Editing a nanobody against a NUDIX domain protein

The target is a NUDIX domain-containing protein from the Terrabacteria group: MKQLVKIQRDIPWLPKPGEGRIYITDEIPANGTCASAFGFVFQGDQVLLTRLRNRDWDIPGGVIDPGETPEQAAVREVWEETYAHVEIIEPIGIQELELFGPKPERYKWPYPLSVQVYYLCRLVELCPFEATDESFERGFFGPAEARRVPTMVNHDAMYEEGLRRVLKLRG

The starting binder is a nanobody of 116 residues: QVQLQESGGGLVQAGGSLRLSCAASGNIASVDAMGWYRQAPGKEREFVAGIFGDDTKYADSVKGRFTISRDNAKNTVYLQMNSLKPEDTAVYYCAAYDLPRLSDYWGQGTQVTVSS

Computed backbone of the complex, before any changes:
């Protein structure tokens, strides 16, 4: 199943036409298309977020390293950014970025289509957090607070679906 | 880690010009795109101009008046602002874009004030 839930056509930093698309889906494209992977981690109804240095609160995740699967990348990045050990439960969705124009000079990501993958994760162990050069802080956000975080507003359908699944599993 | 340092802001009369600079430092090999945003008091931060490779993009409100350019040897992006209007008064933020996360790094901002 692949359900389109948001389209983003005016992406400010892209000088040539492109389109962002957010889907709720369990269909993950081939690794060659996936650039990055992220984990939605819940403790009760609280979602785990990271505050990267010089950035806003975000969903933990990042670049898929050479030789890594998207699942491995999500688990590793959640650890690096939040000091949480997690296991993948299932995909929630993807964000596609498609460039309609010629490949930009120095562009190093999958072209014309690159994908961010989002997983629902089970929290296995929460270790004491230590700030790094990249990750300043971690936090658990209840639904009211989470819905006001800009990244969660942009990813609201994925957040709500993840929350729905976690609460259903507990109930 | 990428750090962004803006300079060149200040006070200028309407019709005047300013040139903003943004120097990128740290682990800059991963910076694909750089740009400028601005935030006026009581308003949301808005896109002004961006450069990605050799391509540029401008907000409609600044087209023809502002020019973005990049010096790759210095890892510096410039915003030449001509024909300034009081409506251009804002804190101007340099941003670099992290494509895999689809999110921005932000500088600390530089104040531009255009008096009538």
């Amino acid at each position: 199943m692949k359900q389109l839930v948001k389209i983003q056509r005016d992406i400010p930093w892209l000088p040539k036409p492109g389109e962002g698309r957010i889907y709720i889906t369990d269909e993950i494209p081939a690794n060659g298309t996936c650039a990055s992977a992220f984990g939605f981690v819940f403790q009760g109804d609280q979602v785990l977020l990271t505050r990267l240095r010089n950035r806003d609160w975000d969903i933990p995740g990042g670049v898929i390293d050479p030789g890594e699967t998207p699942e491995q990348a999500a688990v590793r990045e959640v650890w690096e950014e939040t000091y949480a050990h997690v296991e993948i439960i299932e995909p929630i969705g993807i964000q596609e970025l498609e460039l309609f124009g010629p490949k930009p000079e120095r562009y190093k990501w999958p072209y014309p289509l690159s994908v961010q993958v989002y997983y629902l994760c089970r929290l296995v162990e929460l270790c004491p957090f230590e700030a790094t050069d990249e990750s300043f802080e971690r936090g658990f956000f209840g639904p009211a607070e989470a819905r006001r975080v800009p990244t969660m507003v942009n990813h609201d359908a994925m957040y709500e679906e993840g929350l729905r699944r976690v609460l259903k599993l507990r109930g | 880690q990428v750090q962004l340092q803006e300079s060149g802001g200040g006070l200028v009369q309407a019709g005047g010009s300013l040139r903003l600079s943004c120097a990128a430092s740290g682990n800059i090999a991963s910076v694909d795109a750089m740009g400028w945003y601005r935030q006026a008091p009581g308003k949301e931060r808005e896109f002004v101009a961006g450069i990605f490779g050799d391509d540029t993009k401008y907000a409609d409100s600044v087209k023809g008046r502002f020019t973005i350019s990049r010096d790759n040897a210095k890892n510096t992006v410039y915003l030449q602002m001509n024909s300034l209007k009081p409506e251009d008064t804002a804190v101007y933020y340099c941003a670099a874009y992290d494509l895999p996360r689809l999110s921005d790094y932000w500088g600390q901002g530089t104040q531009v004030t255009v008096s009538s």

Nothing here is measured in a lab: the structures and the effects of edits are all computer predictions. Residues are numbered sequentially along each chain, not by an antibody scheme.

The site on the target includes a nonpolar loop segment around W13 and P15, an aromatic patch at Y107 and W109, and a loop carrying the positively charged R55. It also takes in F38 and G61, on strands near the acidic D58 and E81. The binder's CDR2 lies against the target's P15, CDR1 meets its W109, and CDR3 reaches across much of the site. The starting design is the current lead until a mutant improves on it.

With Y97F and R101W, does the binder become less sticky toward the target? Yes, it is predicted to be less sticky. In CDR3, F97 still rests on the target's W13 but lacks the hydroxyl that hydrogen bonds to it. W101 lies against the target's Q116, giving up arginine's salt bridges to D58 and E81. Both edits remove polar contacts, so either could be responsible.

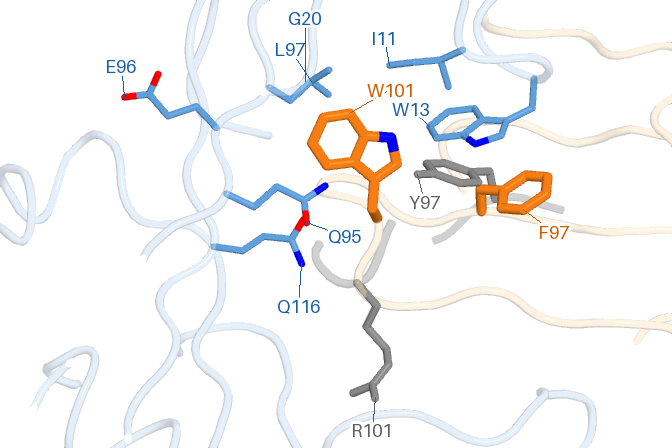
R101W and Y97F near the target's W13, Q95 and Q116, with old side chains in gray, new ones in orange and target residues in blue. Only one of the repeated predictions is pictured each time, with dashes for its possible hydrogen bonds; the description keeps to bonds found in a majority of the models.

Does the mutant with Y97W and P100D gain or lose affinity? It loses a great deal of predicted affinity. In the current lead, P100 of CDR3 nestles against the target's V63 and W109, nonpolar neighbours that would probably suit a charged aspartate poorly. The mutant cannot be placed reliably on the target, however, and the bulkier W97 may also contribute.

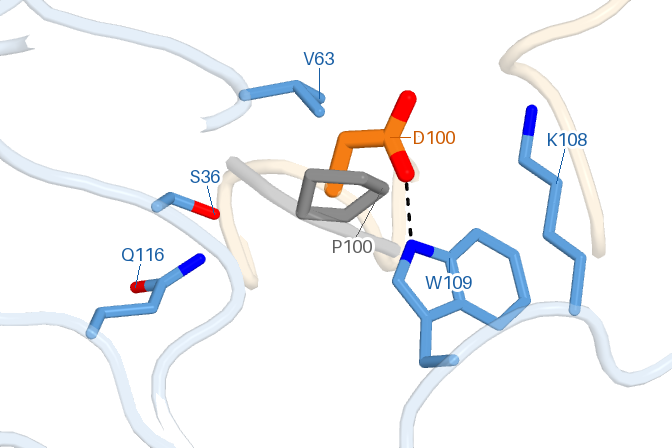
P100D with the target's S36, V63, W109 and Q116.

What happens to binding with S30W and K57I? It is predicted to go down. The CDR1 tryptophan, like the serine it replaces, only grazes the target. In CDR2, K57 donates hydrogen bonds to the target's backbone at I11 and L14, which an isoleucine side chain cannot do. I57 leans on the target's W13 instead, and the binder's D55 loses its salt bridge to target K16. That looks like a poor exchange.

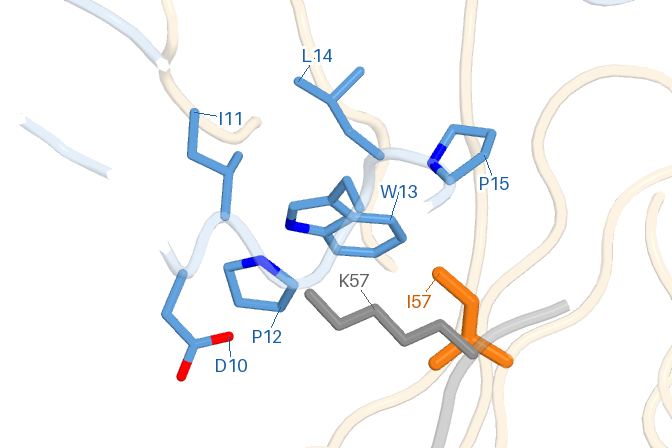
K57I beside the target loop from D10 to P15.

How do A33I and R101K affect binding? Favourably: predicted binding improves. In CDR1, A33 makes no lasting contact, whereas isoleucine reaches the target's nonpolar W13 and P15. K101 keeps arginine's salt bridge to target E81 and hydrogen bond to the G61 backbone, though not its bonds to D58 and I59. The added nonpolar contact is a plausible reason, but the two edits cannot be separated. Both carry forward, and this mutant becomes the current lead.

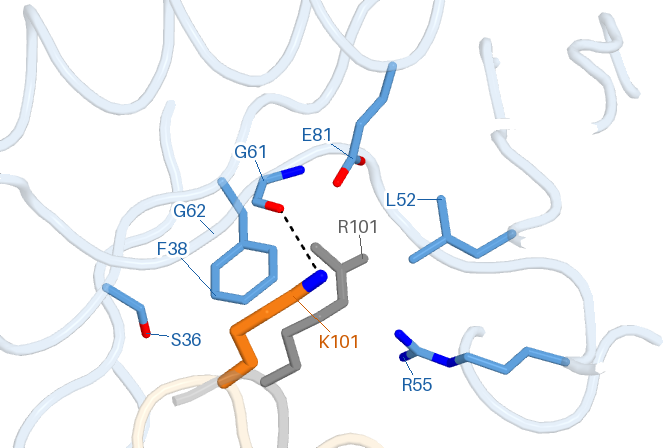
R101K among the target's F38, G61, G62 and E81.

Is the mutant with V31I and I33K a weaker or stronger partner? Much weaker, by prediction, and with no dependable bound structure. The binder's V31 has no regular contact to lose, so suspicion falls on I33K, which puts a charge where isoleucine meets the rings of the target's W13 and P15.

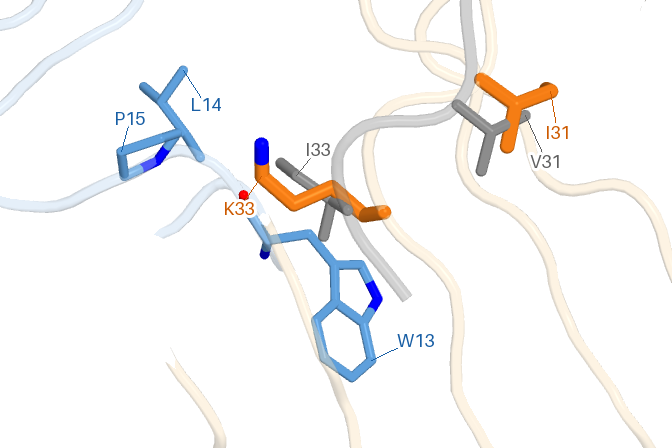
I33K and V31I with the target's W13, L14 and P15.

Do G50D and S103N make the binder less sticky? Yes, it is expected to be far less sticky. The binder's G50 sits just within reach of the target's P15, where aspartate would add bulk and charge. In CDR3, S103 hydrogen bonds to the target's R55, and the longer asparagine may not fit the same way. The mutant's placement is too uncertain to check either idea.

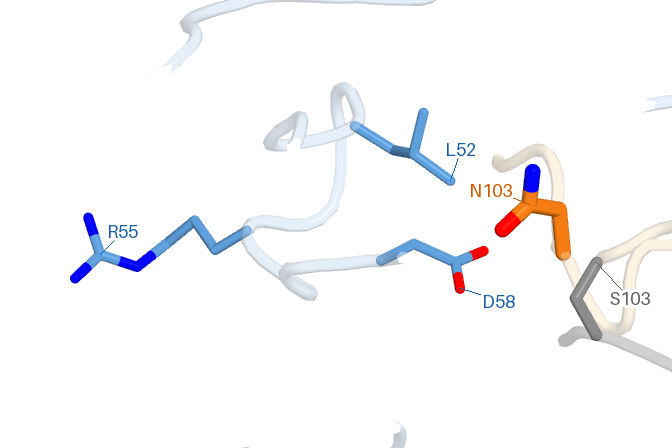
S103N with the target's L52, R55 and D58.

Is affinity gained or lost with K57M and P100A? Predicted affinity is lost, by a wide margin. Methionine cannot replace lysine's hydrogen bonds to the target's backbone, now at I11 and P12. Alanine lacks the proline ring that touches the target's V63 and W109 and may stiffen CDR3. No trustworthy complex emerges, so these are inferences from the current lead.

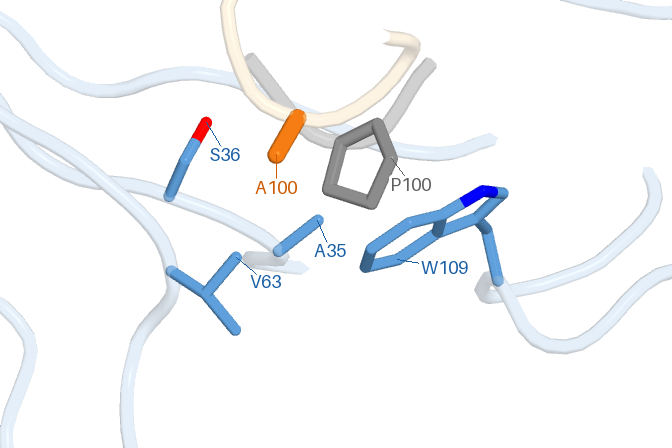
P100A with the target's A35, S36, V63 and W109.

What happens to binding with G53A and D104L? It is predicted to go up sharply. A53 in CDR2 only brushes the target's P104, and L104 in CDR3 keeps the backbone hydrogen bond that aspartate makes to target R55. The gains appear nearby: the binder's D98 settles against R55, and its framework W106 hydrogen bonds to the target's N54 and D56. Perhaps CDR3 seats better, though the edited residues' own contacts do not explain so large an effect. Both edits join the current lead.

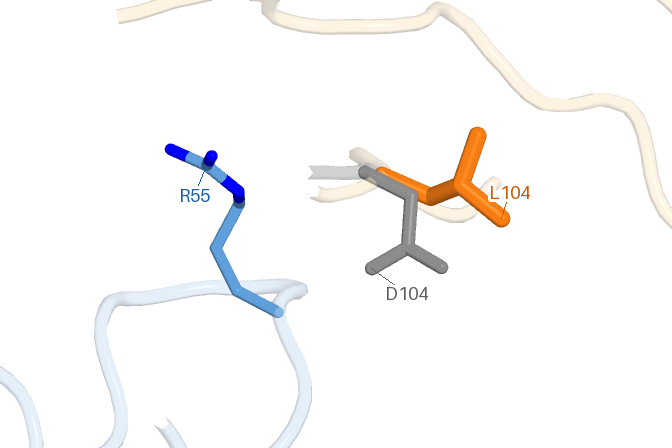
D104L beside the target's R55.

What is the effect of K57N and S103G? Strongly unfavourable: modelled binding suffers. In the current lead, K57 forms a salt bridge with the target's D10, bonds to the I11 backbone and lies along P12 and P15. The shorter, neutral asparagine offers just a hydrogen bond to the P12 backbone. Glycine meanwhile removes the hydroxyl that holds target R55. New contacts from the binder's Y37 and L104 to the target's W13 apparently do not compensate.

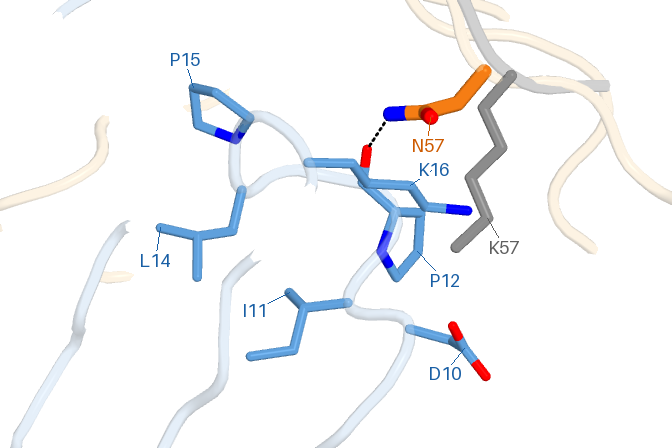
K57N with the target's D10, I11, P12 and P15.

Do P100F and L102M make a weaker or stronger partner? Weaker, the prediction suggests. F100 keeps the backbone hydrogen bond to the target's S36 and the contact with W109, but touches A35 in place of V63. Further along CDR3, M102 stays on the target's W13 and Q95 while losing Q116. Both replacements are nonpolar, so shape may matter here as well as greasiness.

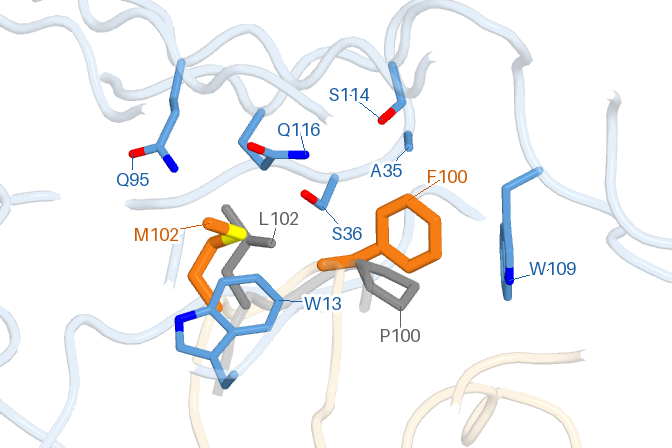
P100F and L102M with the target's W13, S36, Q95, W109 and Q116.

With T56S and S103I, does the binder become less sticky? Yes, much less so in the prediction. Position 56 in CDR2 hardly meets the target with either side chain. I103 touches the target's R55 but cannot hydrogen bond to it as serine does, and R55 also loses its salt bridge with the binder's D98 and its hydrogen bond with Y105. Disruption of this polar network is the likeliest cause.

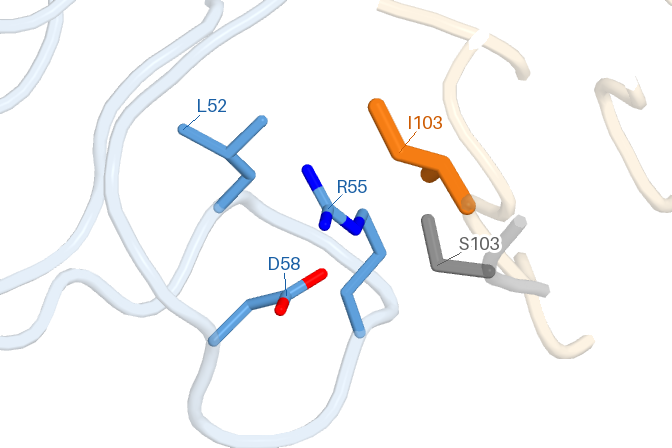
S103I with the target's L52, R55 and D58.

Does the mutant with D32Q and D98L gain or lose affinity? It loses computed affinity. In CDR1, Q32 preserves the contact with the target's Y107. In CDR3, leucine gives up aspartate's salt bridge to target R55 and finds no stable partner, while the binder's P100 loses its bond to target S36. The missing charge pair probably matters more than the CDR1 edit.

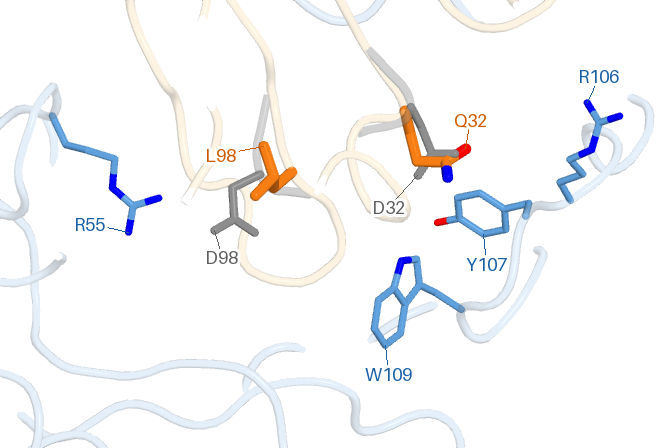
D32Q and D98L with the target's R55, Y107 and W109.

What happens to binding with I33M and Y105R? It is expected to go down. M33 rests on the target's W13, as isoleucine does. At the end of CDR3, Y105 both lies against target R55 and hydrogen bonds to it. Arginine stays in contact but swaps that bond for a like charge, which suggests repulsion. The salt bridge from the binder's K57 to target D10 also disappears.

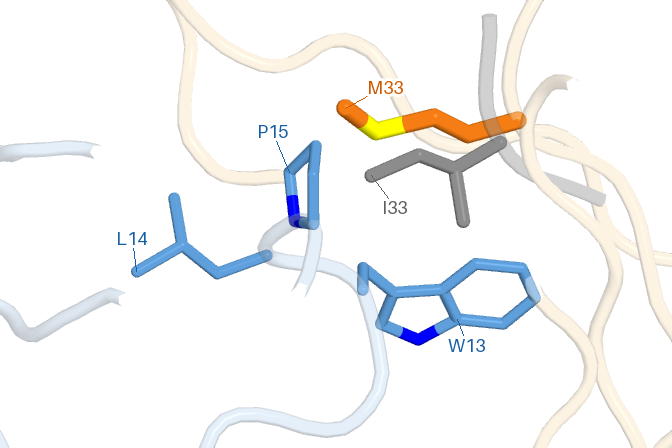
I33M with the target's W13, L14 and P15.

How do G50W and K101R affect binding? Very unfavourably: predicted binding falls steeply. Restoring arginine recovers its bonds to the target's D58 and I59, and W50 gains contact with target W13 and P15. Elsewhere in CDR2, however, K57 lets go of the target's D10 and I11, and F52 leaves target K16. The large tryptophan may be displacing its neighbours, although a cost from arginine cannot be excluded.

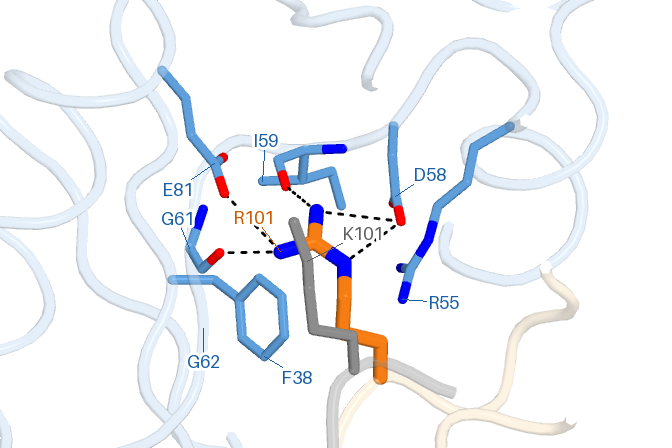
K101R among the target's F38, R55, D58, G61 and E81.

Is the mutant with Y97E and Y105D a weaker or stronger partner? Weaker, as modelled. D105 forms a salt bridge with the target's R55, but the binder's D98 loses its own, so the charge pair merely moves. E97 still touches the target's W13, though a carboxylate is probably a poorer match for that ring than tyrosine.

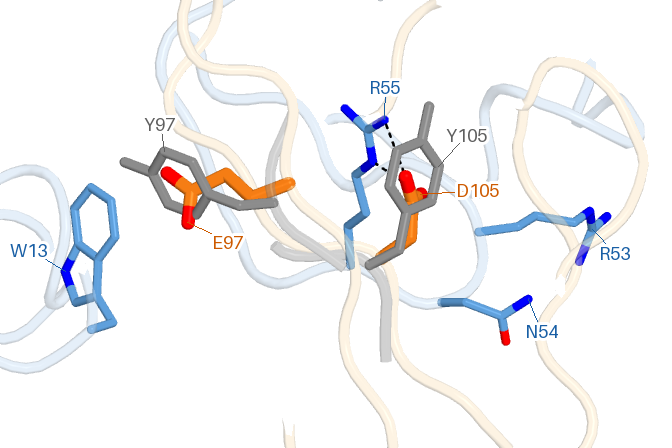
Y105D and Y97E with the target's W13, N54 and R55.

Do P100K and S103L leave the binder less sticky? Yes, its predicted hold is far weaker, and how it would sit on the target is unclear. Judging from the current lead, lysine brings a charge to proline's nonpolar spot by the target's V63 and W109, while leucine removes serine's hydrogen bond to target R55.

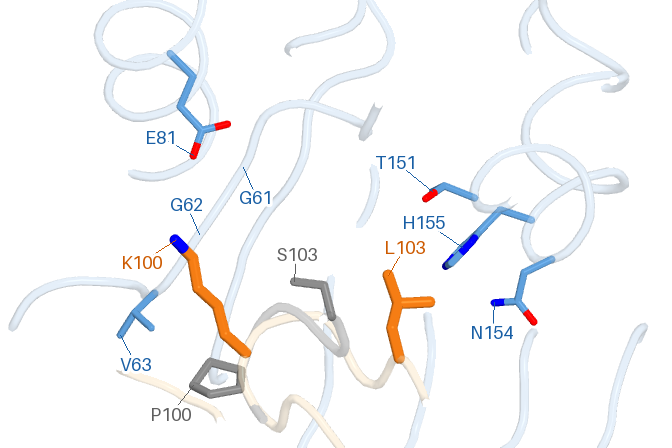
P100K and S103L with the target's G61, G62, V63 and E81.

Is affinity gained or lost with I33K and Y97I? Much of the predicted affinity is lost. Both original side chains lie against the target's W13, so these edits would put a charge beside that ring and take away an aromatic partner. There is no reliable structure to confirm this, but the result echoes the earlier mutant containing I33K.

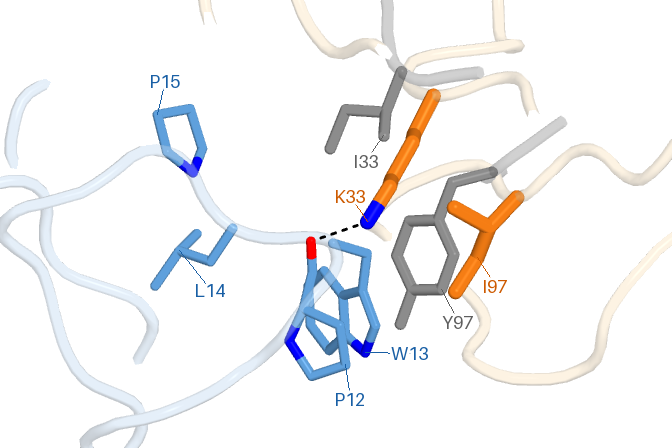
I33K and Y97I with the target's P12, W13, L14 and P15.

The best design overall carries A33I, G53A, R101K and D104L. Its interface is modelled with confidence, and it is predicted to bind far better than the starting nanobody.

Its sequence is: QVQLQESGGGLVQAGGSLRLSCAASGNIASVDIMGWYRQAPGKEREFVAGIFADDTKYADSVKGRFTISRDNAKNTVYLQMNSLKPEDTAVYYCAAYDLPKLSLYWGQGTQVTVSS

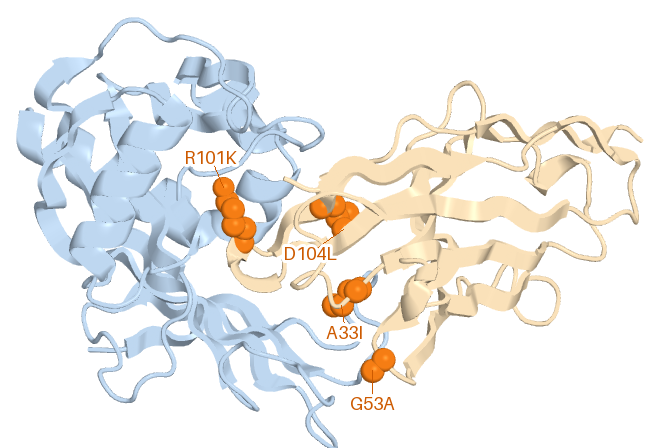
The final complex, with the target in pale blue, the binder in pale orange and the side chains that differ from the start as orange spheres.

For this target, the predictions favour nonpolar side chains around its W13 and P15, supplied by the binder's I33, F47, F52, Y97, L99 and L102. Charges work at the edges of that patch, where the binder's K57 meets target D10 and the nearby backbone, and its D55 meets target K16. In CDR3, they favour proline at 100, against the target's V63 and W109, and a positive side chain at 101 reaching target E81, with lysine in the best design.

The target's R55 appears best served by an acid at binder position 98, a small hydroxyl at 103 and tyrosine at 105. Binder position 104 bonds through its backbone and need not be acidic: leucine there, paired with alanine at 53, gives the largest predicted gain.

The predictions argue against giving the binder a charge at 33 or 100, bulk at 50 or a positive charge at 105, and against replacing its K57, Y97 or S103. Because the edits all come in pairs, each preference is an inference, best supported where different mutants agree.